# Variants of an antibody Fv against a cyanobacterial thioredoxin family protein

Target, a Thioredoxin family protein from unclassified Cyanobacteriota (the sequence may be one domain of it): MSANKVEIIGIKSQKNCQLIENLRAAIAKLKIKAEVSQVTDPSEIAKRGSLSTPAVVVNGEVFSTGKVIDSEQIEKLLVRFPKLLIG

Starting antibody Fv, heavy chain (HC) then light chain (LC), each numbered sequentially as shown: VH: QVQLQQSGPGLVKPSQTLSLTCTVAGGSLSEDNLNASWIRQPAGKGLEWIGRIDYRGITYYNPSLKSRVTISVDTSKNQFSLRLSSVTAEDTAVYYCARKEPRRGRFPGIMDVWGKGTTVTVSS VL: AIRMTQSPSSLSASVGDRVTITCQASQDIIDQLNWYQQKPGKAPKLLIYVAQNLQTGVPSRFSGSGFGTDFTFTISSLQPEDIATYYCQQVDEESITFGQGTKLEIK

Computed backbone of the complex, before any changes:
């Protein structure tokens, strides 16, 4: 897989911006190839079901919901599932 | 609603191989949405995870059982199976299959669909 | 492997009481912890996933919290139908571990 697919789901907010910054920092530190996209449109968010936002989805698996976790915490999460990052 | 239908013998002799199957009903088991687990519970005791197969088909086993356990999938039959070799009386338990619903955005390692359980007794 | 220690192992409470069960992981699991309810003779049922998220159809009196190694499961007002054994469960890539369970009874 050429790049991991990472989605950040939630209406634009200060919390979303903080989570995106934390996620990008963790991805860069771990040297992960990732294509990061945002799902901010309310109708598109609703199609993802009953996720608590902001949410982080990596390669189709939900990593985090309903909270803003810092970059160190994201790093620990990403290393617990190393084969998920390979795809 | 998706259901898990368990089948397999309830009585197994020591040193033999326990074989159980779990059939997905009301949904499908395909090569890109696997996600299945086996769990057991001796009478009056807690839950012990045996192993799982993730959405990609990669298997993971409890280290204490790893040398004796195999989990396999047959997508054409909508089934996943457990084989536990060289059983002893200590393997007597209720065996459950469980699954993460194959839906986009589901969390790794949750088990939100469970079979009803199969009581397995290992005795001579 | 990650060890999960659940407290208490058994608990007796009255209808309407606030019930708290704790689960401690032997190492940092961030928020990767689920809670299950098992009624006698039945398969376990998922109640709480990823520390704090309520599964669809689960009453709001159930809640979860925690991060890192220490996690709490709470029933805000105990109901008679909540008699069950409760299990925490952690997950990482290679393994799943359950706590030893907490048997909840009504006084």

Everything said here about binding rests on computed interface scores, and the structures are computed models too; none of it has been measured.

## HC CDR3 and the two CDR2 loops

The first variant puts phenylalanine in place of HC Gly109, in CDR3. The glycine makes no steady contact with the target. The variant is predicted to bind worse, so the starting design remains the running best. The model cannot place Phe109 reliably, so its contacts are unknown. A large aromatic ring where there was no side chain may simply be hard to fit.

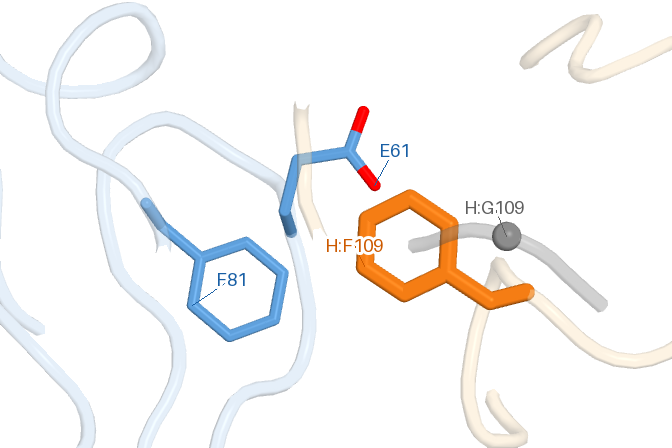
HC Gly109 to phenylalanine beside target Glu61 and Phe81, with the old side chain in gray, the new one in orange and the target's residues in blue. Only one of the repeated predictions is pictured each time, with dashes for its possible hydrogen bonds; the text goes by what most predictions agree on, which may be fewer bonds.

Next comes proline in place of LC Val50, in CDR2. The valine only grazes target Lys67. This variant ranks worse and is set aside. No trustworthy interface comes with it, and a contact as slight as the valine's does not explain the result.

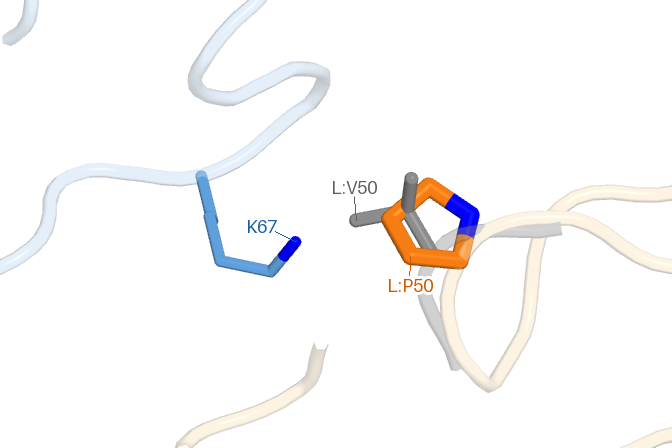
LC Val50 to proline, with target Lys67.

On the heavy chain, serine in place of Arg56 alters CDR2. In the running best, the arginine side chain hydrogen-bonds to the backbone of target Lys83 and also lies against that residue. Predicted affinity is lower with serine, and the arginine stays. The new residue's position is too uncertain to interpret, but serine is much smaller, and probably cannot replace both contacts.

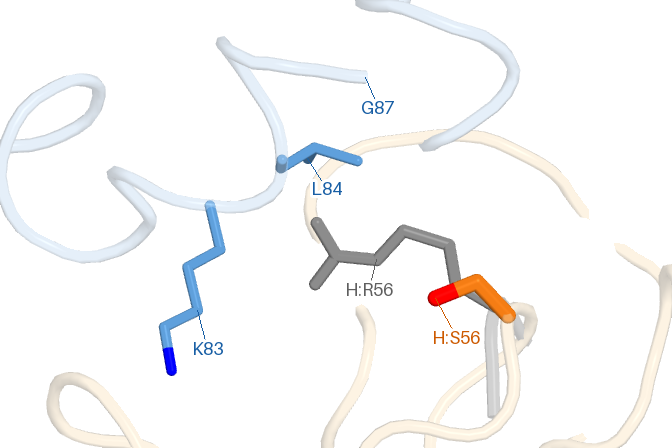
HC Arg56 to serine, the variant laid onto the earlier design's pose, with target Lys83, Leu84 and Gly87.

The following variant has asparagine in place of LC Gln52, in CDR2. The glutamine lightly touches target Thr65, Gly66 and Lys67. The change is predicted to destabilize the complex, and the running best keeps its glutamine. Asn52 has no dependable placement. It carries the same polar amide on a shorter side chain, so lost reach is a plausible cause.

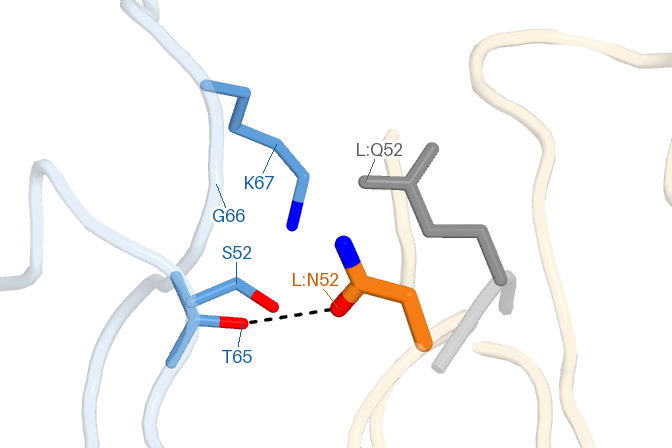
LC Gln52 to asparagine, with target Ser52, Thr65, Gly66 and Lys67.

## HC Pro108 and LC CDR1

Glycine in place of HC Pro108 removes a side chain from CDR3. The proline rests against target Glu61 and Phe81. The variant ranks worse and is not carried forward. Its interface cannot be read with confidence, though glycine has no side chain to fill the proline's place, which may be the cost.

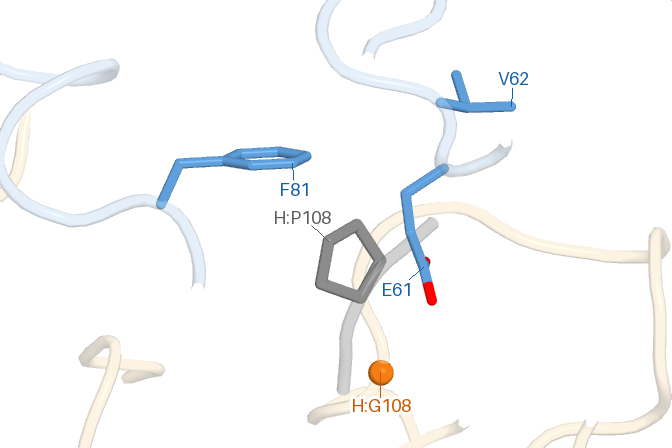
HC Pro108 to glycine, with target Glu61, Val62 and Phe81.

In LC CDR1, leucine in place of Ile30 is a subtle change. The isoleucine sits against target Lys76 and Leu77. Even so, the variant is predicted to bind worse, and isoleucine is retained. The model leaves Leu30's contacts unresolved. Both residues are greasy and equal in size, so the difference in shape is the likelier issue.

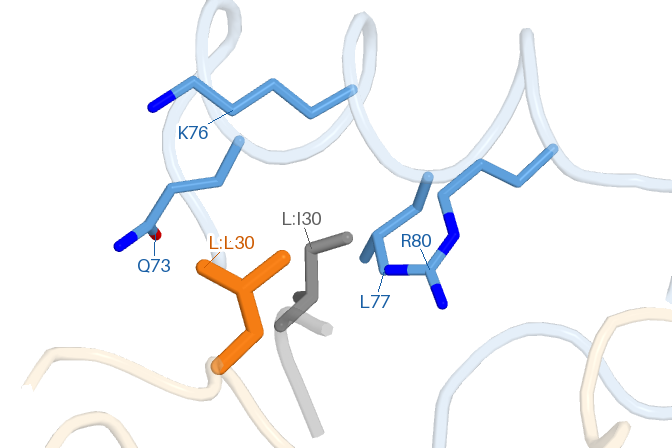
LC Ile30 to leucine, with target Gln73, Lys76, Leu77 and Arg80.

Two positions earlier in the same loop, tyrosine stands in place of LC Asp28, which forms a salt bridge with target Lys76. Predicted affinity is lower, and the running best is unchanged. How Tyr28 would sit is unclear, but it is neutral and cannot restore the charge pair, a likely reason for the drop.

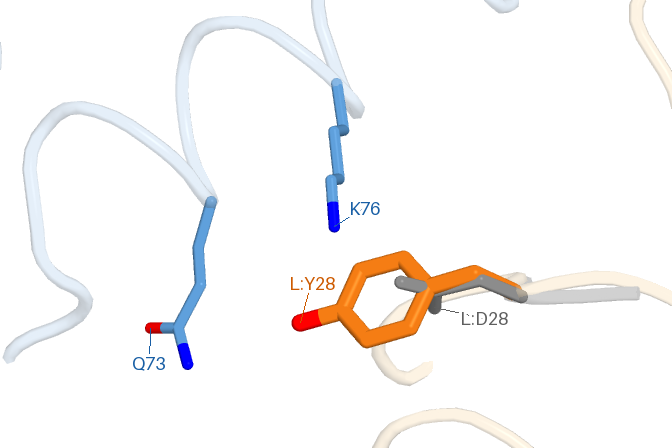
LC Asp28 to tyrosine, the variant laid onto the earlier design's pose, with target Gln73 and Lys76.

HC Pro108 is changed again, this time to methionine in place of Pro108, whose contacts are still with target Glu61 and Phe81. The variant ranks about level with the running best, which is kept. Here the contacts can be read: Met108 makes a backbone hydrogen bond to Glu61 and lies against Phe81 and Leu84, while HC Phe107 loses its contact with Thr65. These gains and losses may roughly cancel.

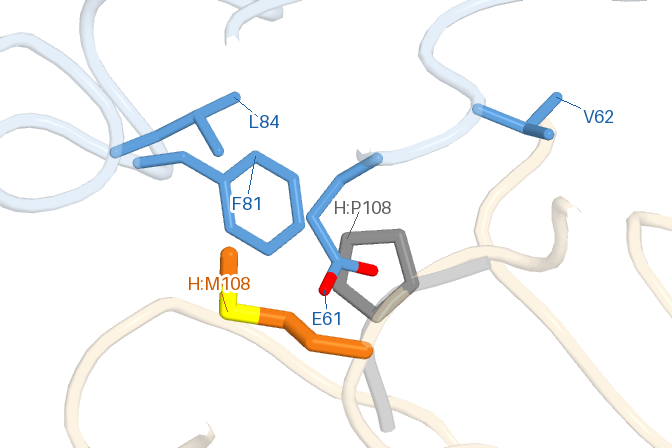
HC Pro108 to methionine, with target Glu61, Val62, Phe81 and Leu84.

Back in LC CDR1, asparagine in place of Asp31 alters a residue that forms a salt bridge with target Lys67. The change is predicted to destabilize the complex, and the aspartate stays. There is no reliable view of Asn31 at the interface. Since asparagine is close to aspartate in size but uncharged, losing the attraction to Lys67 is the probable reason.

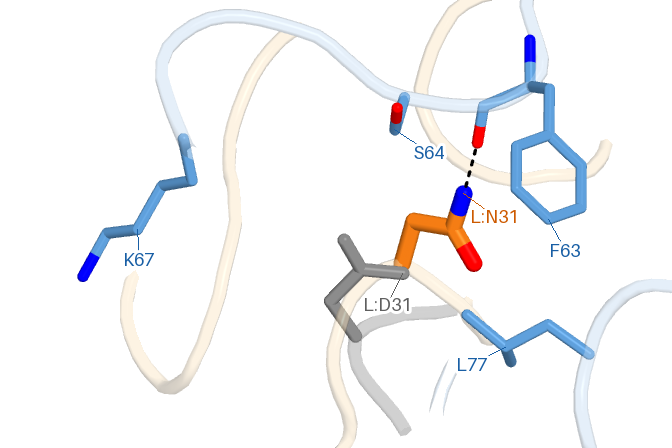
LC Asp31 to asparagine, with target Phe63, Ser64, Lys67 and Leu77.

## HC CDR2 and the HC CDR3 loop

The next variant tries methionine in place of HC Arg56, the CDR2 residue that bonds to the backbone of target Lys83 and lies against it. It ranks worse, and arginine is retained. The computed position of Met56 is not secure. Methionine is long, unlike serine, but neither can match arginine's combination of length and charge, which would fit both results.

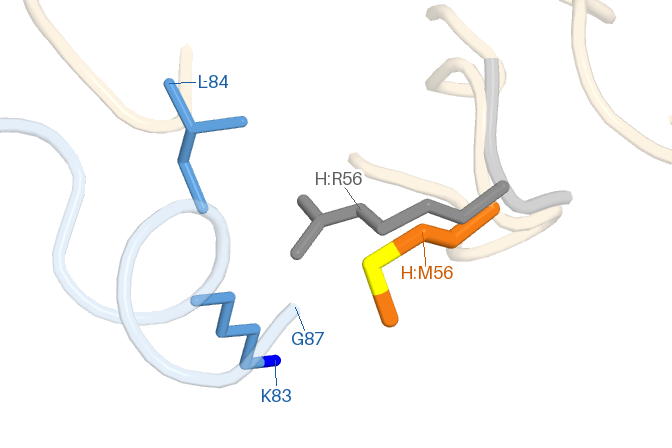
HC Arg56 to methionine, the variant laid onto the earlier design's pose, with target Lys83, Leu84 and Gly87.

In HC CDR3, tyrosine in place of Arg106 follows. The arginine's listed contact is a hydrogen bond between its own backbone and that of target Val62. The variant is predicted to bind worse, leaving the running best as it was. Tyr106 cannot be positioned with confidence, and because the known contact does not involve the side chain, it does not explain the result.

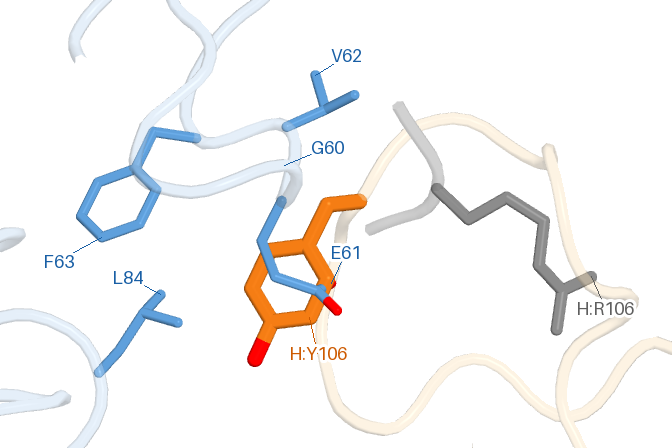
HC Arg106 to tyrosine, the variant laid onto the earlier design's pose, with target Gly60, Glu61, Val62, Phe63 and Leu84.

One residue earlier, glutamine replaces HC Gly105, which shares a backbone-to-backbone hydrogen bond with target Gly60. The variant is predicted to bind better and becomes the running best. The whole pose shifts. Gln105 now lies against Val62, HC Tyr55 moves from Glu61 to Pro82 and Lys83, and HC Arg104 gains a backbone-to-backbone hydrogen bond with Val62. In exchange, HC Arg56 loses its bond to Lys83 and HC Lys100 its salt bridge with Glu61. A side chain where glycine had none may help to settle the new arrangement.

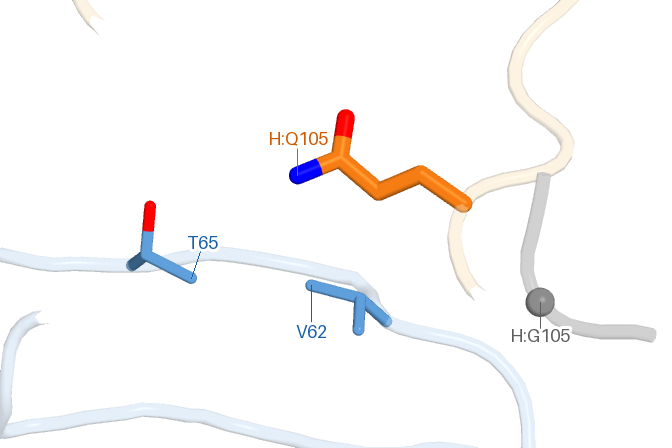
HC Gly105 to glutamine, the old binder laid onto the new pose, with target Val62 and Thr65.

With Gln105 in place, lysine is tried in place of HC Arg106. In the shifted pose the arginine forms a salt bridge with target Glu61 and touches Pro82, but it also lies near the like-charged Lys83. Predicted affinity is far lower, so Arg106 is kept. No dependable contacts emerge for Lys106. As lysine has the same charge, charge alone cannot account for so large a drop.

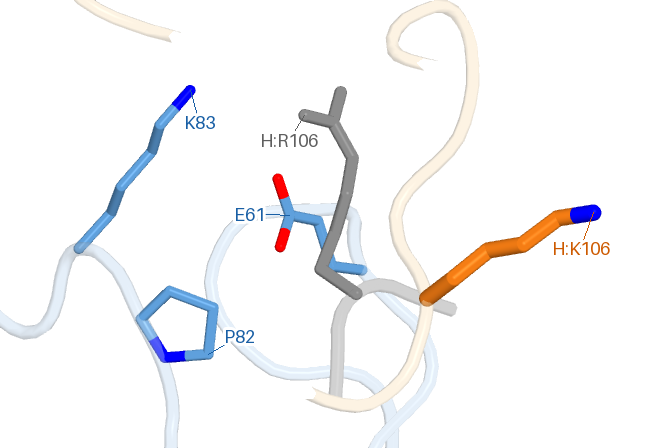
HC Arg106 to lysine, the variant laid onto the earlier design's pose, with target Glu61, Pro82 and Lys83.

## LC CDR3, LC CDR1 and HC Arg106

Serine in place of LC Asp92 is a change in CDR3, where the aspartate just grazes target Arg80. The variant ranks better and is the new running best. Ser92 touches Arg80 just as lightly, so its own contacts do not explain the gain. The differences lie on the heavy chain: Arg104 now forms a salt bridge with Glu61, having given up its backbone bond to Val62, while Gln105 leaves Val62 and Arg106 leaves Pro82.

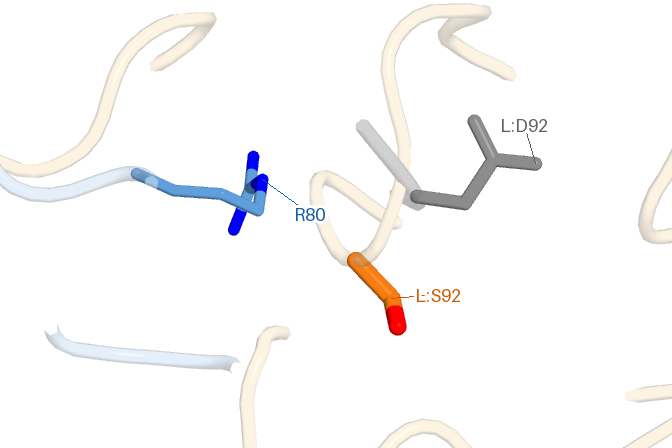
LC Asp92 to serine, with target Arg80.

Leucine in place of LC Ile30 is now tested in this new setting, where the isoleucine lies against target Gln73 and Leu77. The variant is predicted to bind far worse, and isoleucine stays. Leu30 contacts Lys76 and Leu77, and the pose shifts. LC Asn53 gains a hydrogen bond to Thr65, but HC Tyr55 leaves Lys83 and HC Arg104 loses its salt bridge with Glu61. Losing that charge pair may be part of the cost.

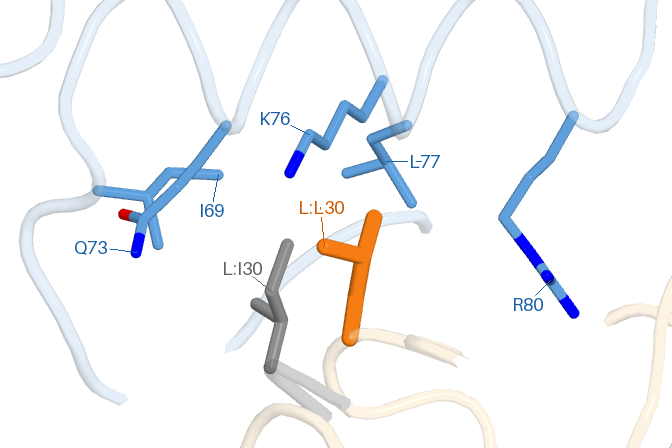
LC Ile30 to leucine, with target Ile69, Gln73, Lys76, Leu77 and Arg80.

Finally, leucine takes the place of HC Arg106, which still has its salt bridge with target Glu61. The change is predicted to stabilize the complex and is carried forward. Leu106 only brushes Glu61 and Pro82, so the gain does not come from richer contacts. One possible reason is that HC Arg104 already pairs with Glu61, leaving a second positive charge near Lys83 of little use.

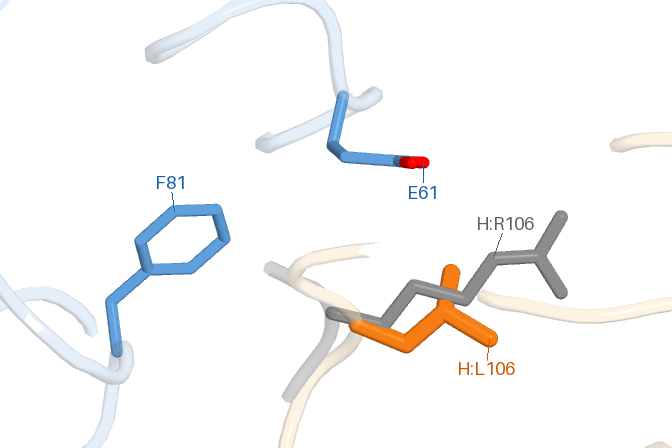
HC Arg106 to leucine, with target Glu61 and Phe81.

## The complete design

The overall best carries glutamine at HC 105, leucine at HC 106 and serine at LC 92, and ranks far better than the start. Its modelled interface is only moderately certain.

Final design, HC then LC: VH: QVQLQQSGPGLVKPSQTLSLTCTVAGGSLSEDNLNASWIRQPAGKGLEWIGRIDYRGITYYNPSLKSRVTISVDTSKNQFSLRLSSVTAEDTAVYYCARKEPRRQLFPGIMDVWGKGTTVTVSS VL: AIRMTQSPSSLSASVGDRVTITCQASQDIIDQLNWYQQKPGKAPKLLIYVAQNLQTGVPSRFSGSGFGTDFTFTISSLQPEDIATYYCQQVSEESITFGQGTKLEIK

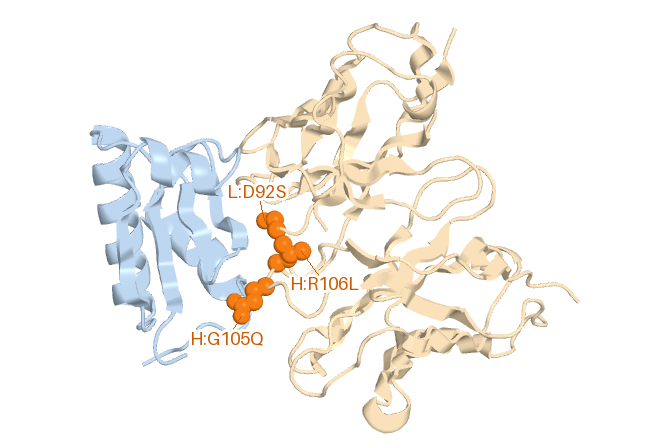
The whole final complex, target in pale blue and binder in pale orange, with the side chains that differ from the start as orange spheres.

## What this target wants from a binder

The predictions favor a greasy, aromatic center. HC Phe107 lies against target Phe63, Leu77 and Phe81, while LC Ile30 covers Gln73 and Leu77. Position 30 wants isoleucine in particular, since leucine ranks worse in both settings. HC Pro108 tolerates methionine but not glycine, so a side chain there seems useful.

Around this center, polar and charged partners matter. Target Glu61 suits a positive residue, a role HC Arg104 fills in the final model. Lys83 accepts hydrogen bonds from HC CDR1 and Tyr55, and LC Gln52, which bonds to Ser52 and Thr65, is better left at full length. At HC 105 glutamine is favored over glycine. At HC 106 leucine is favored over arginine, and lysine looks poor; tyrosine also does, though only in the original pose.

Some lessons are less secure. LC Asp28 and Asp31, and HC Arg56, resist replacement in the starting pose, but their contacts are absent from the final model, so their value there is untested. The gain from serine at LC 92 remains unexplained. The predictions advise against bulk at HC 109, proline at LC 50, and extra positive charge near Lys83 and Arg80 without an acidic partner.